Mutations in a minibinder against the probable chemoreceptor glutamine deamidase CheD

The target is CheD, a probable bacterial chemoreceptor glutamine deamidase.

Target sequence: MRTVRVGIAESGVVVNPDSVTTLGLGSCVGVTLYDERKKIGGMVHVMLPSTELAKGGDFNKSKFADSGVPDLVDQMVRFGADRRRLVAKMAGGAQMFSVGGSGESILKIGSRNVEACRKALVGLGIPIVAEDTGGTWGRTVVLFAESGILEIRAIGRAKNQI

Starting minibinder sequence: ESIKEILDEVRDLFKETKDEIKKAAKEGDDEKIEELLLDFAKRARKLFKELVSEIRKENKKNAKKLIKDAAEMKEDMYLDLQEVINNYN

Predicted complex (target, then binder):
């Protein structure tokens, strides 16, 4: 079994028995796609909600929710997945640098990323079958192509599987 | 002055973490990378709370803007640390 690392604003596709991981999701969102029959999994580490925020000649589709999610679908299909079987999971979108005595967040980047990823998935007709988003902690996630399980780790918190 | 001192501490923390992440990434040590990212987030959050407290205590006219700028700076630092890792994928 090999584990492929996906960095910020990157994406990757794995087939059984491999896994794909991304480290330390903060305000970024890890979106996964999975075809259970083919045992093909994919992951994109989305940094920003919309290509409207792109600067200069920034052509990296994986950086933005509105381009990165559709691009991951295309990658999955190129690897032999059936678009109609894809299910999605999401993790991340935290407000790690929140402040104040009330615990309110000054920046809403995490929640904007989650909503943009949700909008992209809904617009493509891909069901979101589980998510572990928000909060104030970082997450490391691993998608296993064998099972479609998304394992979620955060320091000081129990491991979660969705 | 206290604000400047806290900002200097955040910048020093960022520099130190970045150097450690480069080393861990060159070695392919994903567990160390994760530890460094989350340690930065925890320590930066503490310094940011102190910074917000000092800004509010000084009753500055533009406190809301200063606090927002500081939050954006720390967010950008975390994202920059993540981008450093990409150089070694």
């Amino acid at each position: 079994m090999r584990t492929v690392r996906v960095g910020i604003a990157e994406s990757g596709v794995v087939v059984n028995p491999d896994s794909v991981t991304t480290l330390g999701l903060g305000s970024c969102v890890g979106v996964t796609l999975y075809d259970e029959r083919k045992k093909i999994g994919g992951m994109v580490h989305v940094m920003l909600p919309s290509t409207e925020l792109a600067k200069g000649g920034d052509f990296n589709k994986s950086k933005f929710a509105d381009s990165g999610v559709p691009d991951l679908v295309d990658q999955m299909v190129r690897f032999g997945a059936d678009r109609r079987r894809l299910v999605a999971k999401m993790a991340g979108g935290a407000q790690m640098f929140s402040v104040g005595g009330s615990g309110e967040s000054i920046l809403k980047i995490g929640s904007r990323n989650v909503e943009a990823c949700r909008k992209a998935l809904v617009g493509l007709g891909i069901p979101i079958v589980a998510e572990d988003t928000g909060g104030t902690w970082g997450r490391t996630v691993v998608l296993f192509a064998e099972s479609g399980i998304l394992e979620i780790r955060a320091i000081g918190r129990a491991k979660n599987q969705i | 002055e206290s604000i400047k001192e806290i900002l200097d501490e955040v910048r020093d923390l960022f520099k130190e973490t970045k150097d450690e992440i480069k080393k861990a990434a060159k070695e392919g040590d994903d567990e160390k990378i994760e530890e460094l990212l989350l340690d930065f987030a925890k320590r930066a959050r503490k310094l940011f709370k102190e910074l917000v407290s000092e800004i509010r205590k000084e009753n500055k006219k533009n406190a809301k803007k200063l606090i927002k700028d500081a939050a954006e700076m720390k967010e950008d630092m975390y994202l920059d640390l993540q981008e450093v890792i990409n150089n070694y994928n």

All structures described here, and every gain, loss or lack of change in binding, are computed rather than measured.

The first design puts Ala41Leu into the starting sequence, which serves as the template, the best design so far. Ala41, on the binder's second helix, only grazes target Met96 and Phe97. Predicted affinity falls sharply. Leucine does pack against Met96, but binder Tyr78 loses its own contact there, and binder Leu79 and Asn86 lose packing on target Ile8 and Glu10. A few contacts form elsewhere, yet the likely reading is that the larger side chain crowds this spot and shifts the third helix.

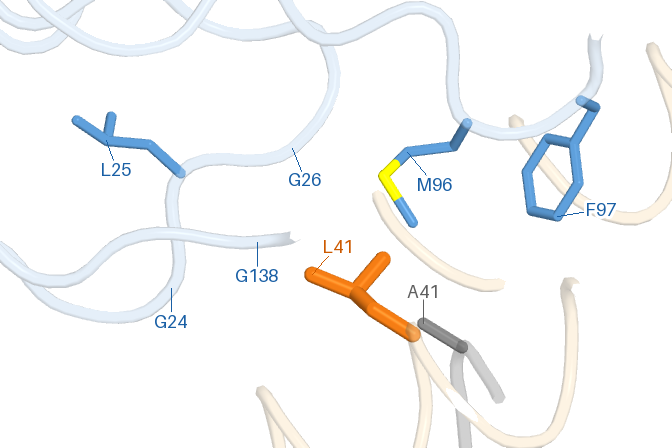
Ala41Leu near target Met96 and Phe97, with the old side chain in gray, the new one in orange and target residues in blue. The close-ups each come from a single predicted structure, whose polar contacts are dashed; some don't hold up in repeat predictions, and the text doesn't count them.

The next design combines Asp30Ser/Ile85Tyr/Tyr88Asn. Asp30, on the second helix, forms a salt bridge with target Arg5 and packs on Leu23, while Ile85 and Tyr88 on the third helix brush Arg5. The design is much less likely to bind, by the model. It has no reliable placement on the target, so its contacts cannot be read. Serine gives up the negative charge that pairs with Arg5, a plausible cost, but all three mutations alter that arginine's surroundings and none can be singled out.

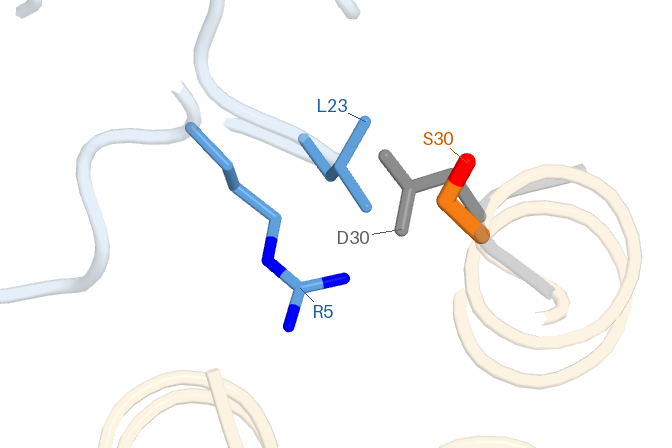
Asp30Ser, laid onto the template's pose, beside target Arg5 and Leu23.

Phe40Met/Arg45Ile/Leu79Ala also spans both helices. Phe40 lies at the edge of target Phe97, Arg45 lightly touches target Met96, Phe97, Ser98 and Thr136, and Leu79 packs on target Ile8 and Met47. These mutations are predicted to impair binding severely, and no convincing complex emerges. Isoleucine lacks arginine's reach and hydrogen-bond donors, and alanine leaves less surface to cover Ile8 and Met47. Either loss could matter, as could a change in the binder's own packing around position 40.

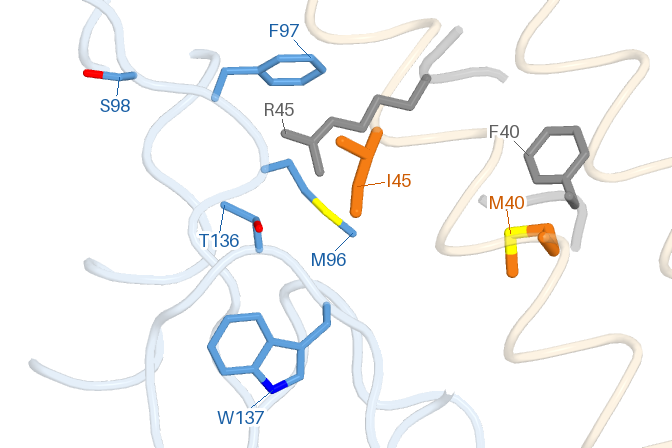
Arg45Ile and Phe40Met beside target Met96, Phe97, Ser98 and Thr136.

Asp30Ser/Arg45Gln/Tyr78Phe revisits the partner of target Arg5 and the arginine near target Met96. It also changes Tyr78, which hydrogen-bonds to the backbone of target Gly24 and packs on Gly24, Met96 and Phe97. Predicted affinity is far lower, and the binder's position is again uncertain. Phenylalanine keeps the ring but has no hydroxyl to offer the backbone. Asp30Ser and the loss of Arg45 each recur from an earlier design, which casts suspicion on both without isolating either.

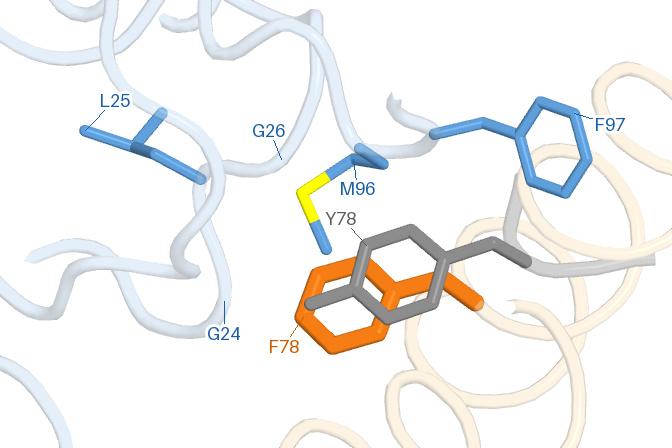
Tyr78Phe among target Gly24, Met96 and Phe97.

In Lys74Val/Glu75Phe/Asn89Ala, the first two positions lie on the third helix, where Lys74 packs on target Phe97 and Glu75 hydrogen-bonds to target Ser27 and packs on Leu107. Asn89, the binder's C-terminal residue, hydrogen-bonds to target Arg5 and Glu10. The combination is predicted to be deleterious. Val74 still meets Phe97 and Phe75 packs on Ser27 and Ile109, but Ala89 only skims Arg5, and binder Leu79 and Glu83 come away from target Ile8. The new nonpolar contacts probably fail to repay the hydrogen bonds lost at positions 75 and 89.

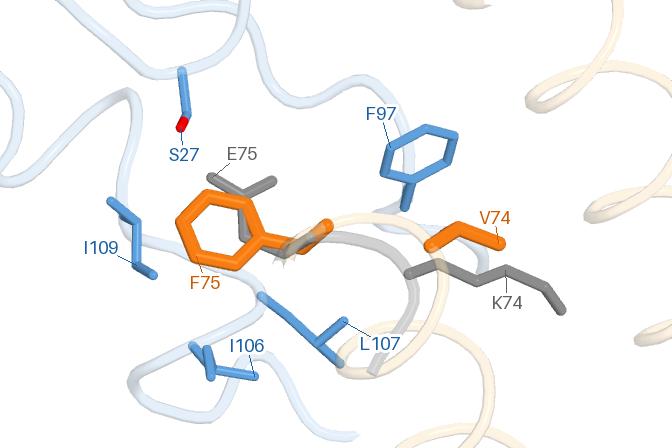
Glu75Phe and Lys74Val near target Ser27, Phe97, Leu107 and Ile109.

Lys74Leu changes only the lysine that rests against target Phe97. This mutation is predicted to improve binding. Leucine keeps the contact, while binder Phe48 adds packing on target Ser98 and binder Lys68 on target Leu107. It plausibly offers the aromatic ring a better nonpolar surface, with no charge to accommodate, and it favors a helix. Valine at this position was mixed with other mutations, so the two cannot be compared directly. Lys74Leu becomes part of the template.

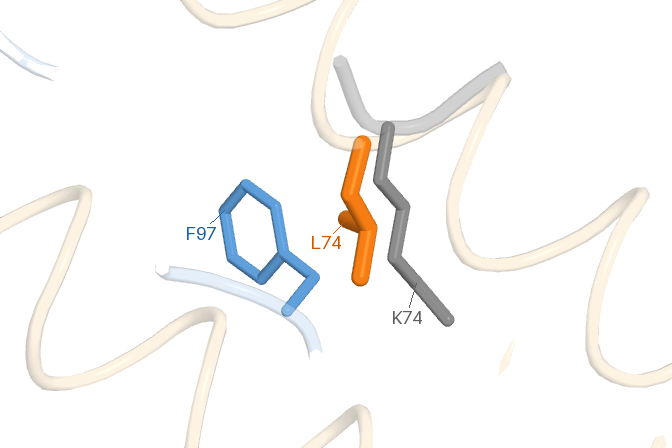
Lys74Leu against target Phe97.

Gln82Leu replaces a third-helix glutamine that packs on target Ile8 and hydrogen-bonds to the backbone of target Leu23 and Gly24. Predicted affinity is about the same. Leucine cannot make those bonds but packs on Ile8 and Gly24. Elsewhere, the backbone of binder Tyr88 gains a hydrogen bond to target Arg5, and binder Leu38 loses contact with target Gly138. Nonpolar packing seems to offset the lost polar contacts, and the template keeps Gln82.

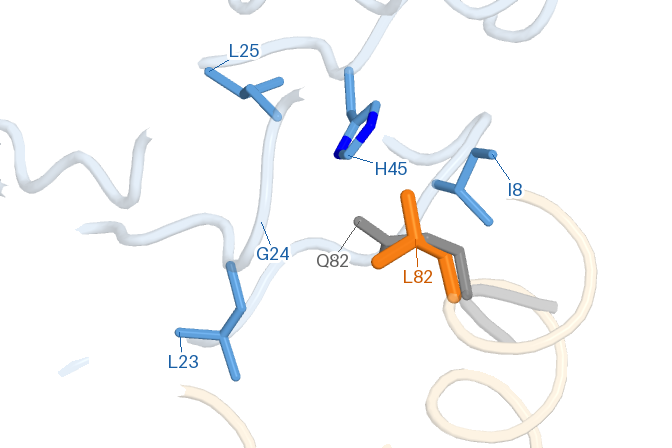
Gln82Leu beside target Ile8, Leu23 and Gly24.

One turn back along the helix, Leu79Asn alters a residue that packs on target Met47 in the current template. The change is predicted to be neutral. Asparagine contacts both Ile8 and Met47, so this position apparently does not require a hydrophobic side chain of leucine's size. Whether it tolerates the smaller alanine on its own remains unknown. Leu79 stays.

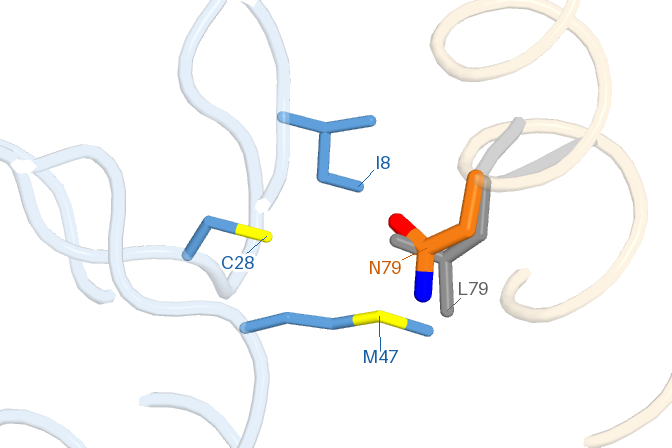
Leu79Asn near target Ile8 and Met47.

Asn86Gln adds a methylene to a side chain near the end of the third helix. Asn86 packs on target Gly7 and Glu10 and hydrogen-bonds to the backbone of Ile8. The model makes this design less likely to bind. Glutamine keeps all those contacts and adds packing on Ile8, so the contacts do not explain the decline. Perhaps the longer, more flexible side chain pays more to hold its amide in the same place.

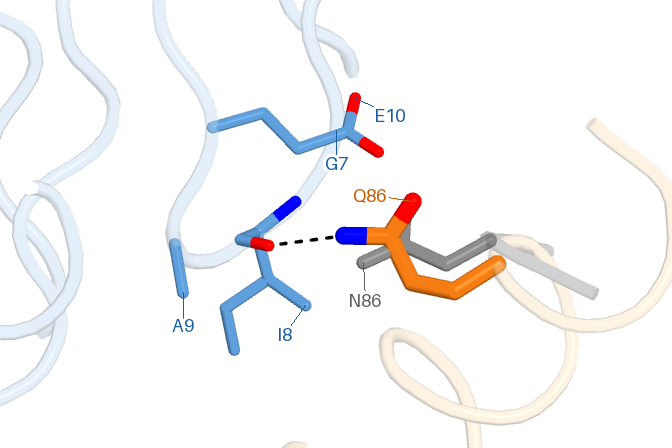
Asn86Gln alongside target Gly7, Ile8 and Glu10.

Lys68Arg swaps one positive residue for another early in the third helix, where the lysine packs on target Ile106 and Leu107. Predicted affinity hardly moves. Arginine only brushes Leu107, while binder Arg45 gains packing on target Thr136. The lysine's contacts appear to contribute little, or to be easily offset, and the mutation is not adopted.

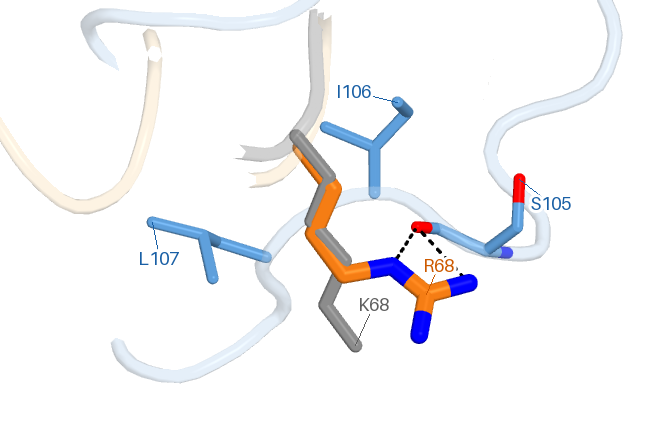
Lys68Arg next to target Ile106 and Leu107.

Ala71Ile/Glu75Val/Gln82Leu makes the third helix more hydrophobic. Ala71 packs on target Leu107, Glu75 hydrogen-bonds to target Ser27, and Gln82 holds the backbone of target Leu23 and Gly24 while packing on Ile8. Predicted affinity falls. Ile71 reaches Phe97 as well as Leu107, and Leu82 packs on Ile8 and Gly24, but Val75 makes only glancing contacts and binder Leu37 leaves target Leu23. Since Gln82Leu alone is predicted to be neutral, suspicion shifts to the other two mutations or the combination. Both designs that remove Glu75 lose predicted affinity, which suggests its bond to Ser27 is useful. The β-branched isoleucine and valine may also suit the helix poorly.

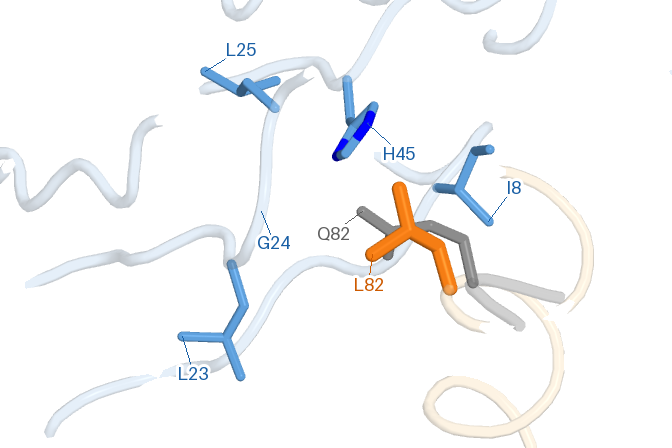
Gln82Leu with target Ile8, Leu23 and Gly24.

Leu38Tyr/Lys68Arg/Glu83Phe touches separate parts of the interface. Leu38, on the second helix, packs on target Gly138 and Ile155, Lys68 on target Ile106 and Leu107, and Glu83 on target Ile8. Predicted affinity rises. Tyr38 retains the Ile155 contact and Arg68 the Ile106 contact, while Phe83 spreads across Ile8, Ala9 and Met47. Binder Leu37 loses its packing on target Leu23. An aromatic ring should suit the nonpolar patch around Ile8 better than a carboxylate, making Phe83 an attractive explanation. Lys68Arg alone is predicted to be neutral, but no design separates Tyr38 from Phe83. All three mutations join Leu74 in the template.

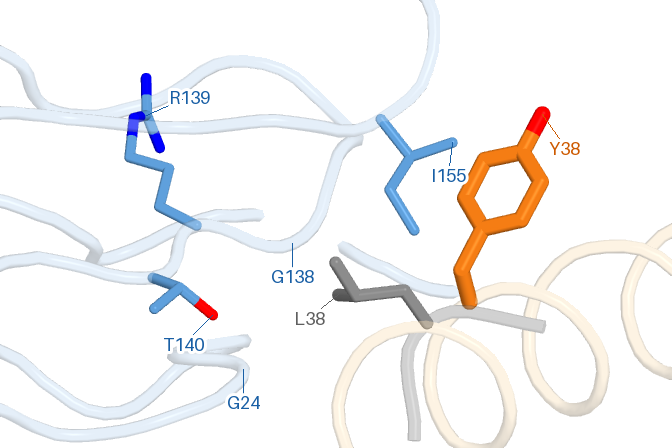
Leu38Tyr near target Gly138 and Ile155.

In Phe40Val/Ala44Ile/Asn89Asp, two second-helix positions face target Phe97, which Phe40 grazes and Ala44 packs against. Asn89 hydrogen-bonds to target Arg5 and Glu10. The set is predicted to impair binding. Val40 has no consistent target contact, Ile44 still packs on Phe97, and binder Tyr78 loses its packing on target Gly24. Asp89 forms a salt bridge with Arg5 but drops the bond to Glu10. An amide can serve both oppositely charged neighbors, whereas a carboxylate may repel the glutamate. Repacking around positions 40 and 44 could equally be responsible.

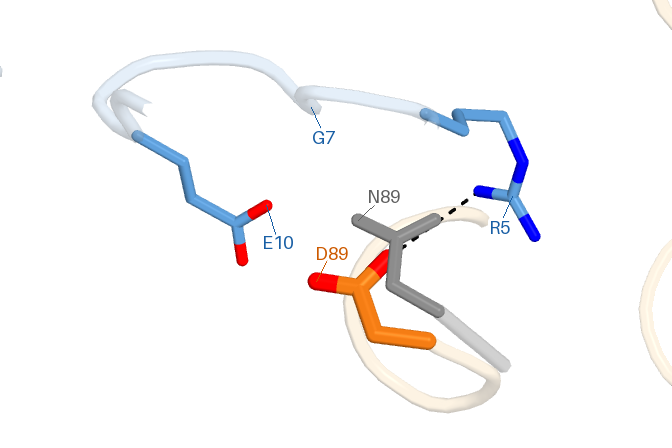
Asn89Asp near target Arg5 and Glu10.

Glu54Gln/Lys64Arg/Ala71Gln changes two residues with no lasting target contact, along with Ala71, which packs on target Leu107. Predicted affinity is essentially unchanged. Gln54 stays clear of the target and Arg64 just reaches Ile106. Gln71 packs on Phe97 and Leu107 and hydrogen-bonds to their backbones and to Ser105, but binder Phe48 and Val52 lose their packing on target Val99. The new bonds may simply be traded for the lost nonpolar contact. The template is retained.

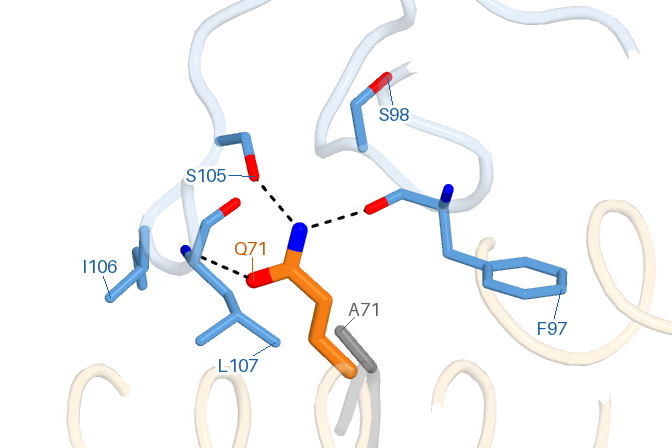
Ala71Gln among target Phe97, Ser105 and Leu107.

Ala41Ser returns to the alanine in light contact with target Met96 and Phe97. The mutation is predicted to be neutral. Serine touches the same residues just as lightly, although binder Arg45 loses its packing on Phe97. Set beside the large predicted loss with leucine, this suggests that size matters more than polarity here. Ala41 is kept.

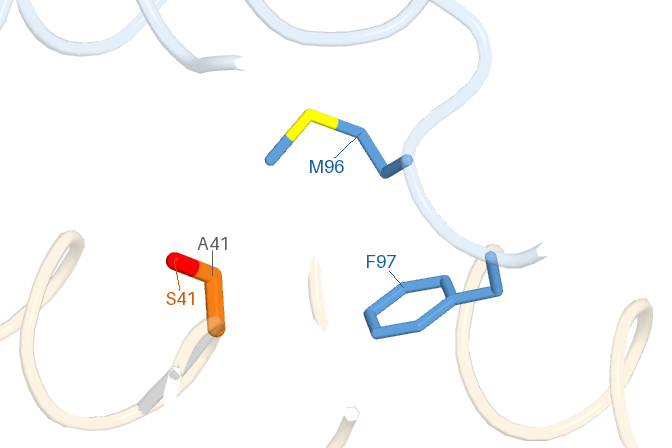
Ala41Ser beside target Met96 and Phe97.

The best design overall carries Leu38Tyr/Lys68Arg/Lys74Leu/Glu83Phe. Its predicted affinity is far higher than that of the starting design, and its interface is modelled with confidence.

Final sequence: ESIKEILDEVRDLFKETKDEIKKAAKEGDDEKIEELLYDFAKRARKLFKELVSEIRKENKKNAKKLIRDAAEMLEDMYLDLQFVINNYN

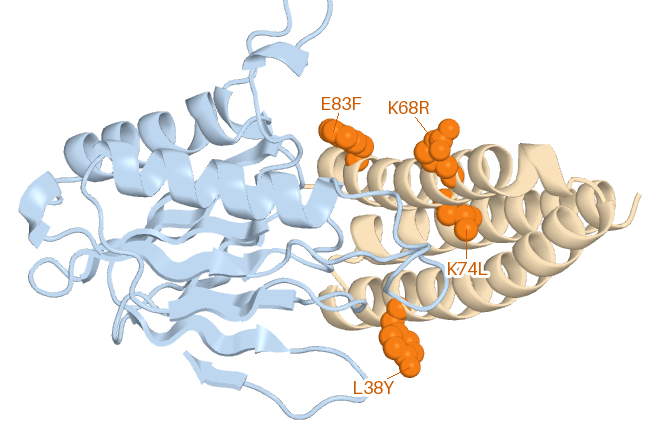
The final complex, with the target in pale blue, the binder in pale orange and side chains that differ from the start as orange spheres.

The predictions favor a binder that covers the target's nonpolar patches while keeping its polar anchors. Around target Phe97, they prefer leucine to lysine at binder position 74, the clearest single gain, and a small residue such as alanine or serine at 41. Binder Phe48 and Val52 cover the adjacent target Val99. Phenylalanine at 83, over target Ile8, Ala9 and Met47, and tyrosine at 38, against target Ile155, are favored as part of a set, with their separate contributions unknown.

Among the polar contacts, the firmest preference is for asparagine over glutamine at binder position 86, against the backbone of target Ile8. Designs with several mutations also argue, less directly, for keeping binder Asp30 at target Arg5, Arg45 at the backbone of target Met96 and Thr136, Glu75 at target Ser27, Tyr78 at target Gly24, and Asn89 between target Arg5 and Glu10. The salt bridges from binder Glu34 and Arg56 to target Arg153 and Glu104 are untested. There is more latitude at binder positions 68, 79 and 82, which accept arginine, asparagine and leucine respectively with little predicted change. The model argues against bulk at 41, a longer amide at 86, and exchanging several polar anchors for hydrophobic side chains at once.